# Side-chain replacements in a minibinder against a bacterial DUF1090 protein

An isoleucine at the start of a helix, just after a short glycine-aspartate loop, marks the binding site on the target, a bacterial DUF1090 domain-containing protein. The binder is a 78-residue minibinder that meets this site with two helices. All structures and outcomes here are computed, not measured, and real binding may differ.

Target sequence: MTRFTTAILALGTLLVSTSALSAQNGCDIKKSKIQEQISYAKAHGNTHRVQGLERALQNVNTYCTPNSLRNDARDKVSDRTKEVAERKADLQKAVDKGDISKIAKRERKLAEAEAELKEAQAELDALK

Starting binder: QSLEEQLEEQKAALEEYKSEMLEALKKLQKKIKKQEKINPKLAKKNAKKLRKLIKQVMAVIEEYTATIEALEAAIAAQ

The two are predicted to dock like this:
């Protein structure tokens, strides 16, 4: 009984590096999702979609690594950060003009962009 | 009161403030636009006040946002 307690603590230290395990699982999940889409496209006779999906699967098999997933997630965070900055500038323009309807619309667009940035950041944090 | 409870209170307060103040500003702008035909000098004076009020509302929104970010950072540091 006490041997299993020690092994549980050792597994606990492996959980500290779960972001690396998540990144490795992420490539497997990506392959599985593409394979599911291939099966669906074949069942529906979408031959051109099958060809495109098979090429995408080959690229994943060749290039998907834990580092490539982290880099893609960093790029997504960078893109969402730029979008937040653009929505802030759009909102400021509406404020400067005193256009209340545009202020309300652009505040909603900013909030949407901020939510997308938080989601992208959480994805990146899970891969680290 | 915990930091998490303070955060949720500030988020709820921000959403309520935004909704109520943007709606109130819309109603004021509509009223001023109707007033332009009746009393153009008063409408111009009130339009200047409305622009100032818009800036004050946006400043309060920014203050709520900064407080929320500070609470989020404090929670992450626990």
């Amino acid at each position: 009984m006490t041997r299993f307690t020690t092994a549980i603590l050792a597994l606990g230290t492996l959980l500290v590096s779960t972001s690396a395990l998540s990144a490795q699982n992420g490539c497997d999940i990506k392959k599985s999702k593409i394979q599911e889409q291939i099966s669906y496209a074949k069942a529906h006779g979408n031959t051109h979609r099958v060809q495109g999906l098979e090429r995408a699967l080959q690229n994943v098999n060749t290039y998907c690594t834990p580092n490539s997933l982290r880099n893609d997630a960093r790029d997504k965070v960078s893109d969402r950060t730029k979008e937040v900055a653009e929505r802030k500038a759009d909102l400021q323009k509406a404020v400067d003009k005193g256009d209340i309807s545009k202020i309300a619309k652009r505040e909603r667009k900013l909030a949407e962009a901020e939510a997308e940035l938080k989601e992208a950041q959480a994805e990146l944090d899970a891969l680290k | 009161q915990s930091l998490e409870e303070q955060l949720e209170e500030q988020k709820a307060a921000l959403e309520e403030y935004k909704s109520e103040m943007l709606e109130a500003l819309k109603k004021l702008q509509k009223k001023i636009k109707k007033q332009e035909k009746i009393n153009p000098k008063l409408a111009k004076k009130n339009a200047k006040k409305l622009r100032k009020l818009i800036k004050q509302v946006m400043a309060v929104i920014e203050e709520y946002t900064a407080t929320i970010e500070a609470l989020e950072a404090a929670i992450a540091a626990q």

Residues numbered 91 and above belong to the target, and all others named here belong to the binder. Initially, the binder's Leu25, Lys26 and Gln29 on the first helix and Ile54 on the second surround target Ile100. Leu22 rests on Ala104, Met58 lies against Leu91 and Ile103, and salt bridges join Lys18 to Glu107 and Glu72 to Lys118. Each step modifies the incumbent, the best design so far, and its replacements are carried forward only if the variant ranks higher.

Step 1. Arg51Thr and Ile54Val alter the second helix, where Arg51 grazes target Asp96 and Ile54 lies against Gly98 and Ile100. Predicted binding is reduced, and the starting design stays. The variant cannot be placed on the target with confidence, so its contacts are unknown. The shorter valine may cover Ile100 less well, but either replacement could be responsible.

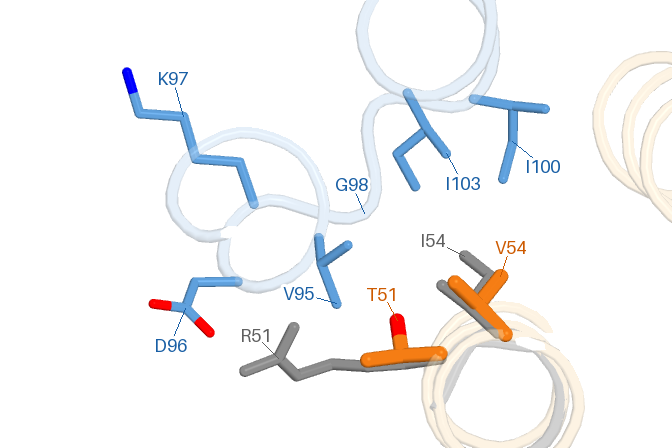
Ile54Val and Arg51Thr, overlaid on the earlier design's pose near target Asp96, Gly98 and Ile100, with old side chains gray, new ones orange and target residues blue. Dashes in these pictures mark polar contacts in a single prediction; a bond that most other predictions lack is treated as absent in the text.

Step 2. Leu53Gln and Glu69Asn replace two second-helix residues that have no consistent contact with the target. The variant ranks higher and becomes the incumbent. Asn69 forms a hydrogen bond to target Lys118, while Gln53 stays out of the interface. An amide oxygen suits a lysine partner, although the gain cannot be assigned to that bond or to either replacement alone.

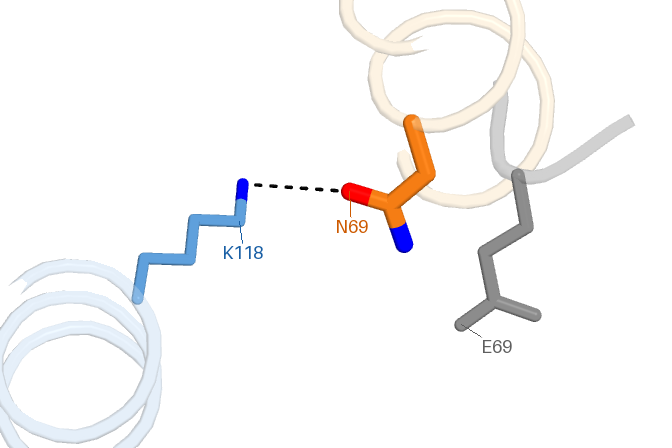
Glu69Asn beside target Lys118.

Step 3. Gln6Met, Arg51Lys and Glu63Ile are introduced together. Of the old residues, only Arg51 engages the target, here through a hydrogen bond to the Asp96 backbone. Predicted binding is essentially unchanged, so the incumbent stays. Lys51 only brushes Asp96 and Lys97, and Met6 and Ile63 find no partner, suggesting that the backbone bond contributes little.

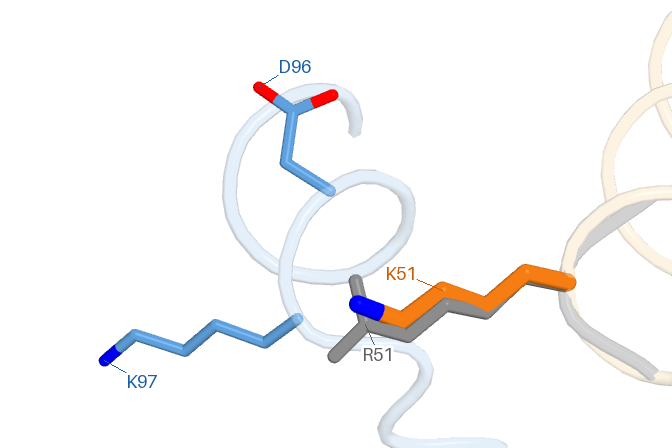
Arg51Lys near target Asp96 and Lys97.

Step 4. Leu22Phe enlarges a first-helix residue that rests on target Ala104. Predicted binding is improved, and the replacement is kept. The ring spans Ile103, Ala104 and Glu107. Nearby, Lys26 gains contact with Ser101, and Ile54 takes over from Met58 on Ile103. The small Ala104 probably leaves a shallow hollow between its larger neighbors, which a flat ring fills better than leucine.

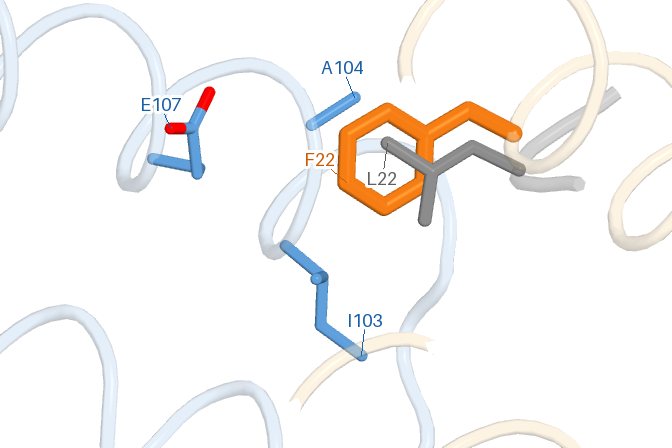
Leu22Phe with target Ile103, Ala104 and Glu107.

Step 5. Phe22Trp further enlarges the ring that covers target Ile103, Ala104 and Glu107. This is expected to hurt, and Phe22 stays. Tryptophan retains Ile103 and Ala104 but loses Glu107, perhaps because its fused rings cannot settle in the same orientation.

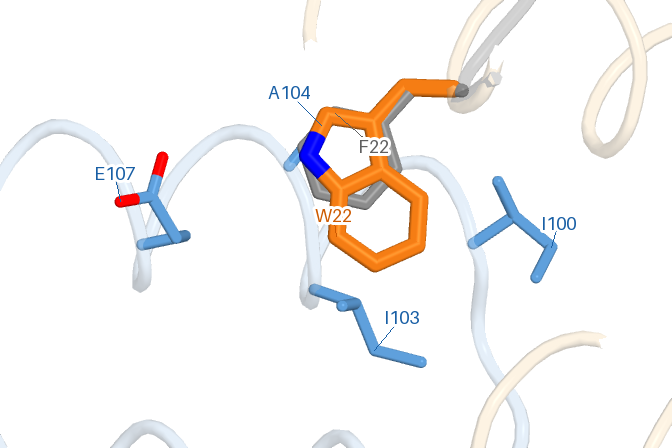
Phe22Trp with target Ile100, Ile103, Ala104 and Glu107.

Step 6. Glu36Lys, Arg51Phe and Asn69Glu are combined. In this incumbent, Glu36 and Arg51 have no stable target contact, while Asn69 bonds to Lys118. The variant ranks lower and is set aside. Phe51 lies against Asp96 and Gly98, and Lys55 reaches Val95, but neither Lys36 nor Glu69 engages the target. Together with step 2, this suggests that glutamate is unfavorable at position 69, although neither step isolates it.

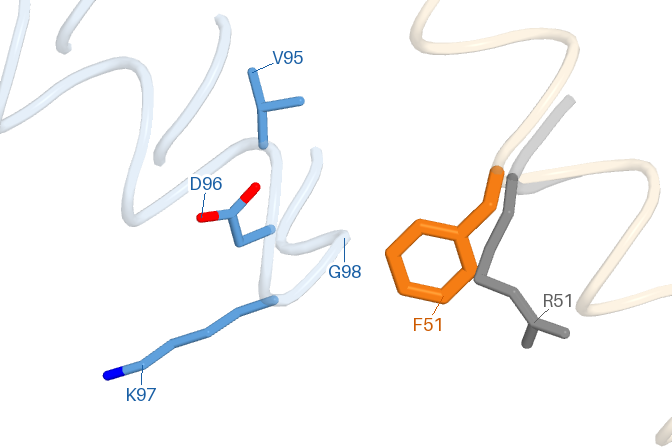
Arg51Phe near target Val95, Asp96, Lys97 and Gly98.

Step 7. The replacements are Gln29Glu, Ala47Lys and Thr65Lys. Gln29 touches target Ile100 and hydrogen-bonds to the Gly98 backbone, whereas Ala47 and Thr65 make no lasting contact. Predicted binding is stronger, and all three are carried forward. Lys65 forms salt bridges with Glu107 and Glu114 and lies along the latter. Glu29 keeps Ile100 but loses the backbone bond and sits near the similarly charged Asp99, while Lys47 has no partner. Placing a positive charge between two glutamates is the likeliest source of the gain, though it is not tested alone.

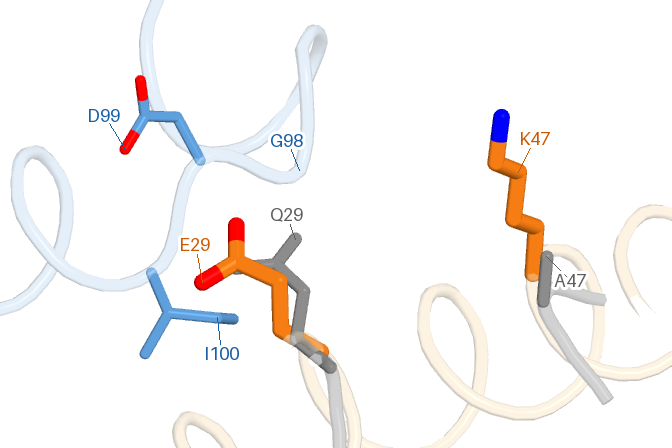
Gln29Glu and Ala47Lys with target Gly98, Asp99 and Ile100.

Step 8. Phe22Asn exchanges the ring over target Ile103, Ala104 and Glu107 for a small amide. The variant is expected to be a weaker binder and is dropped. Asn22 only skims Ile100 and Ala104, and Met58 gains contact with Val95. The short polar side chain probably leaves the nonpolar patch poorly covered.

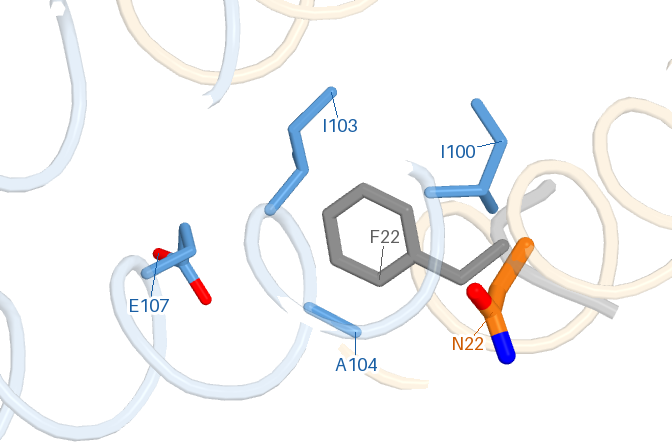
Phe22Asn with target Ile100, Ile103, Ala104 and Glu107.

Step 9. Phe22Ile, Leu50Arg and Glu72Arg alter the ring over target Ala104, a leucine that grazes Ile100, and the salt-bridge partner of Lys118. Predicted binding is greatly reduced, and the incumbent stays. The binder shifts, and Ile22 meets Ile100 and Ala104 while Glu29 and Ile54 leave Ile100. Arg50 lightly touches Gly98 and Ile100, and Arg72 lies against Lys118 without a salt bridge. Loss of the ring and the pairing of two positive charges may both contribute.

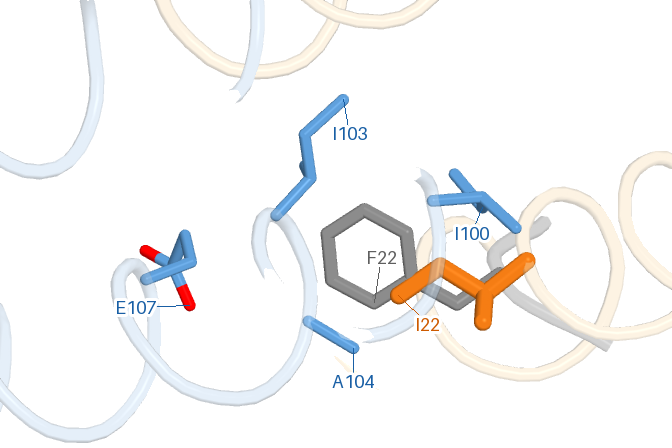
Phe22Ile with target Ile100, Ile103, Ala104 and Glu107.

Step 10. Lys18Ile and Phe22Thr replace two first-helix residues that lie against target Glu107, the lysine also forming a salt bridge. The variant ranks far lower and is discarded. Ile18 scarcely reaches Glu107, Thr22 contacts only Ala104, and Lys65 no longer lies along Glu114. Removing both a charge partner and nonpolar cover from Glu107 is a plausible cause.

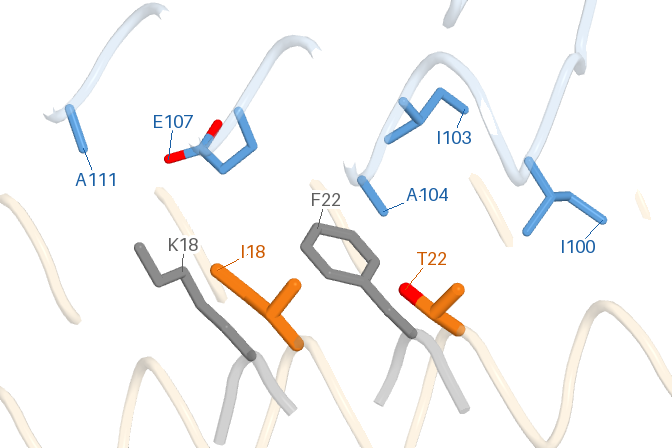
Phe22Thr and Lys18Ile with target Ile103, Ala104, Glu107 and Ala111.

Step 11. Phe22Leu and Lys65Thr restore two starting residues, accompanied by Lys49Glu. Phe22 covers the patch around target Ala104, Lys65 bridges Glu107 and Glu114, and Lys49 is outside the interface. Predicted binding is much weaker, so none is kept. Leu22 reaches only Ala104, and Thr65 and Glu49 have no regular partner, although Met58 gains Val95. The loss is consistent with undoing the contacts acquired in steps 4 and 7.

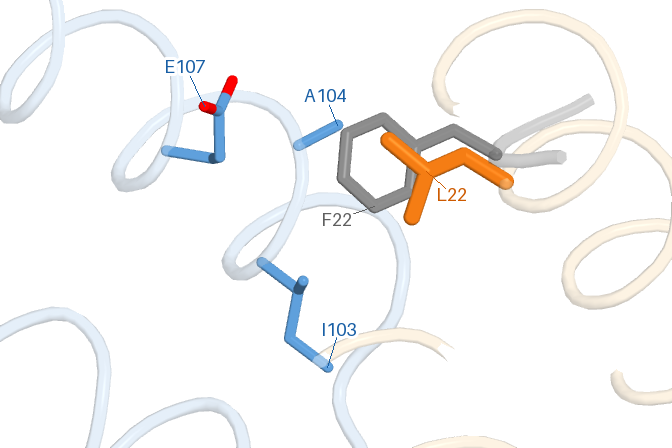
Phe22Leu with target Ile103, Ala104 and Glu107.

Step 12. Phe22Tyr, Arg51Met and Lys65Gln change the same ring and bridging lysine, along with an arginine now bonded to the backbone of target Asp96 and Lys97. The combination is expected to hurt considerably and is not retained. Tyr22 keeps Ile103 and Ala104 but loses Glu107, and Gln65 merely brushes Lys118. Met51 lies along Asp96, Lys97 and Gly98, and Met58 gains Val95 and Ile103. This added packing apparently cannot offset the lost glutamate contacts, but the effect of tyrosine alone is unknown.

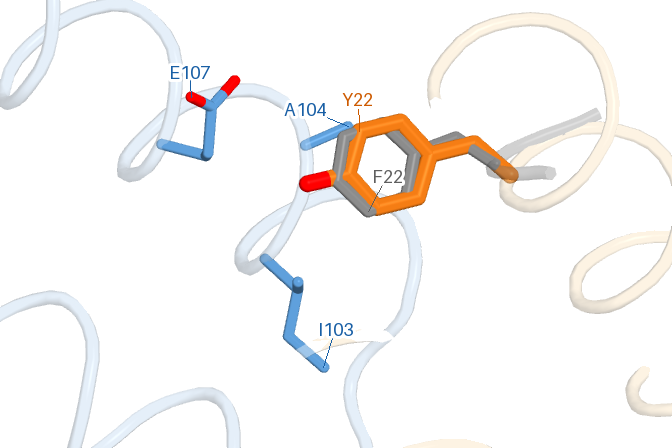
Phe22Tyr with target Ile103, Ala104 and Glu107.

Step 13. Arg51His and Asn69Lys replace the residues that hydrogen-bond to the target's Asp96 and Lys97 backbone and to Lys118, respectively. The variant ranks about level, leaving the incumbent in place. His51 makes glancing contacts from Val95 to Gly98, and Lys69 has no stable partner. Lys11 approaches the similarly charged Lys118, and Met58 gains Val95. Lys65 loses its Glu107 bridge and its packing against Glu114, but keeps the Glu114 salt bridge. The lost interactions, including the Asn69 bond, therefore seem dispensable or compensated.

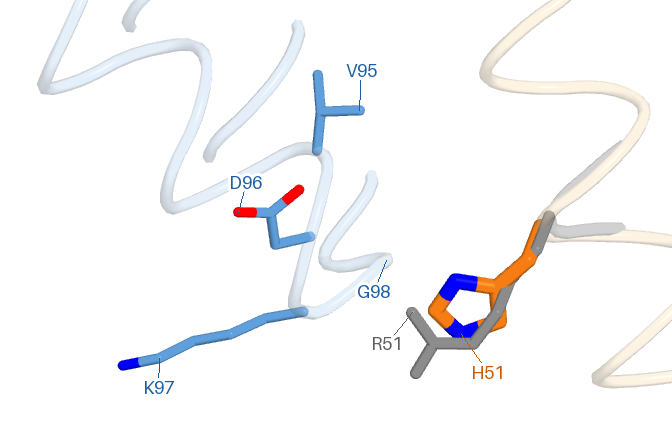
Arg51His near target Val95, Asp96, Lys97 and Gly98.

Step 14. Ile61Gln puts an amide at a second-helix position that only just reaches target Glu107. Predicted binding is sharply reduced, and Ile61 stays. Gln61 touches Glu107 just as lightly, and Met58 gains Val95. Lys18 stops packing against Glu107, and Lys65 loses the same contacts as in step 13, where there is no net cost. The contacts thus do not readily explain so large a drop. Isoleucine may support the binder's own helix packing beneath the interface.

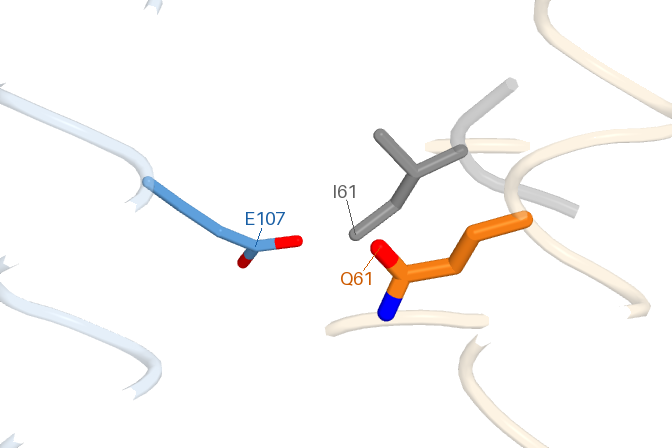
Ile61Gln beside target Glu107.

Step 15. Met58Leu and Lys65His replace the methionine on target Leu91 and the lysine between Glu107 and Glu114. Predicted binding is weaker, and neither is adopted. Leu58 contacts Ile103 instead, and His65 only skims Glu107 and Ala111. Ile61 settles against Glu107, but Phe22 loses that residue, Ile54 loses Gly98, and Arg51 loses its bond to Lys97. Histidine, shorter and mostly neutral, is probably a poor substitute for lysine, although Leu58 may share responsibility.

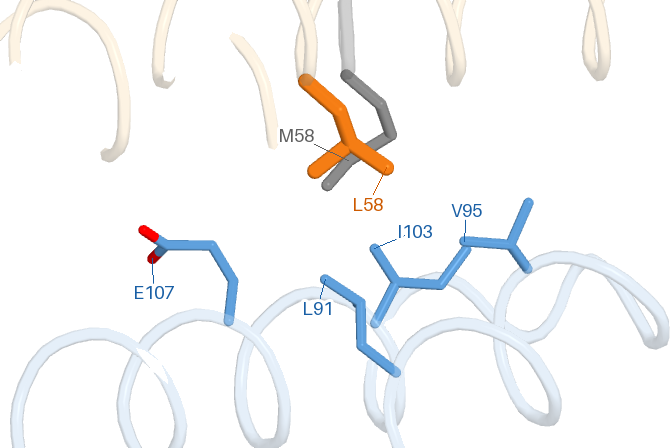
Met58Leu with target Leu91, Val95, Ile103 and Glu107.

Step 16. Lys26Arg and Glu29Arg change two residues on target Ile100, with Lys26 also touching Ser101 and Glu29 lying near Asp99. Predicted binding is about the same, and the incumbent is retained. Both arginines contact Ile100. Arg29 removes the like-charge pairing and restores the Gly98 backbone bond, while Arg26 loses Ser101. Either these effects cancel, or charge matters less here than the carbon chains covering Ile100.

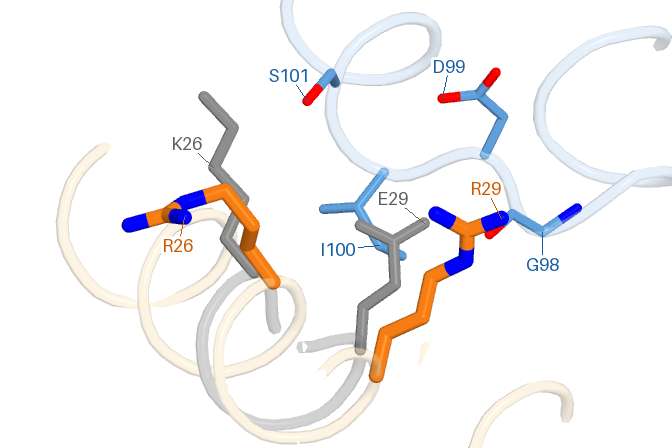
Glu29Arg and Lys26Arg with target Gly98, Asp99, Ile100 and Ser101.

Step 17. Lys18Ser, Leu25Tyr and Leu50Pro replace a salt-bridge partner of target Glu107, a leucine resting on Ile100, and another that grazes it. The variant is expected to be a much weaker binder and is dropped. No reliable bound arrangement emerges. Proline may disrupt the second helix, serine cannot form the salt bridge, and tyrosine may crowd Ile100, but these effects cannot be separated.

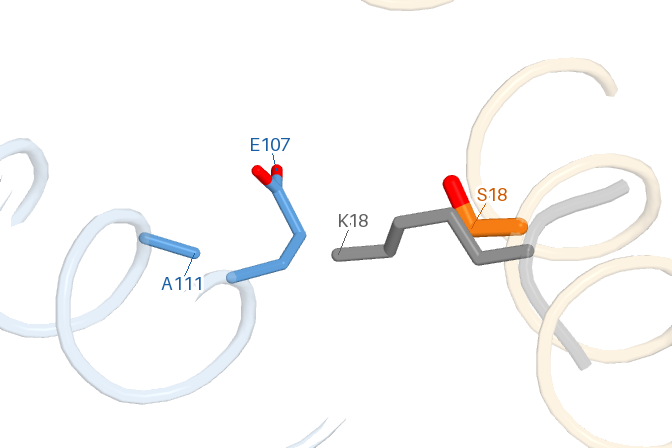
Lys18Ser with target Glu107 and Ala111.

Step 18. Leu25Ile moves the branch point of a first-helix side chain that rests on target Ile100. The variant ranks lower, so Leu25 remains. Ile25 hardly reaches Ile100, Lys26 loses it, and Ile54 leaves Gly98. Glu29 also moves away from Asp99, and Met58 gains Val95. Branching nearer the backbone probably loosens the cluster around Ile100, even though side-chain size is conserved.

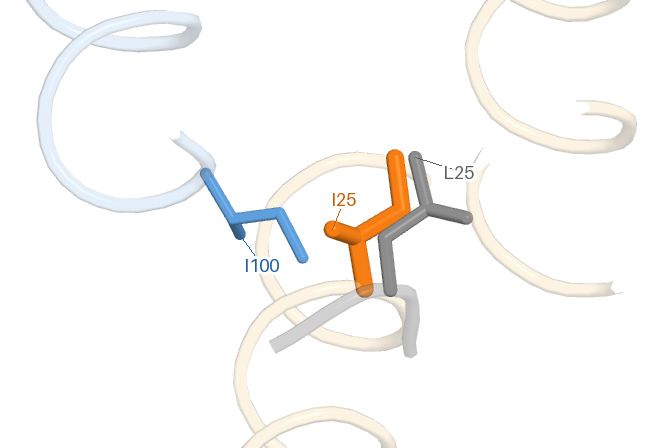
Leu25Ile beside target Ile100.

The best design overall is the incumbent from step 7, which carries Leu22Phe, Gln29Glu, Ala47Lys, Leu53Gln, Thr65Lys and Glu69Asn. It ranks far higher than the starting design, and its interface is predicted with confidence.

Final binder: QSLEEQLEEQKAALEEYKSEMFEALKKLEKKIKKQEKINPKLAKKNKKKLRKQIKQVMAVIEEYKATINALEAAIAAQ

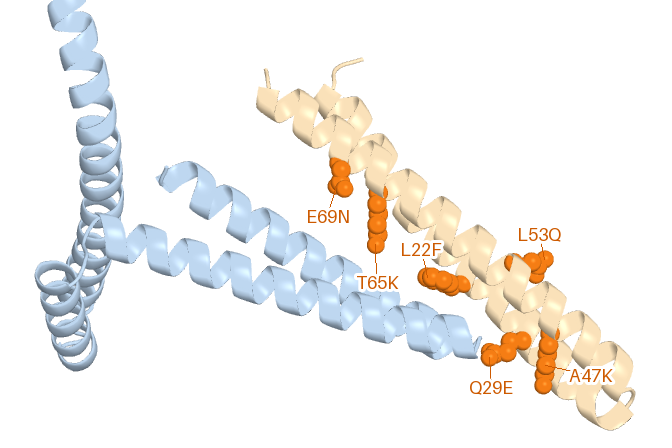
The final complex, with the target pale blue, the binder pale orange and side chains that differ from the start shown as orange spheres.

The predictions favor a binder that closely covers the target's Ile100, Ile103 and Ala104 and supplies opposite charges farther along that helix. Phenylalanine is preferred at binder position 22, outranking leucine, tryptophan and asparagine in single replacements. Leucine is favored over isoleucine at 25, and isoleucine over glutamine at 61 despite its scant target contact. Evidence from combined replacements also supports nonpolar Ile54 and Met58, lysines at 18 and 65 facing target Glu107 and Glu114, and glutamate at 72 facing target Lys118. Binder positions 26, 29, 51 and 69 appear to tolerate some other polar or basic side chains, although glutamate at 69 is suspect. The predictions argue against shrinking or enlarging the ring at 22, making 61 polar and, less directly, removing the complementary charges or placing proline within a helix.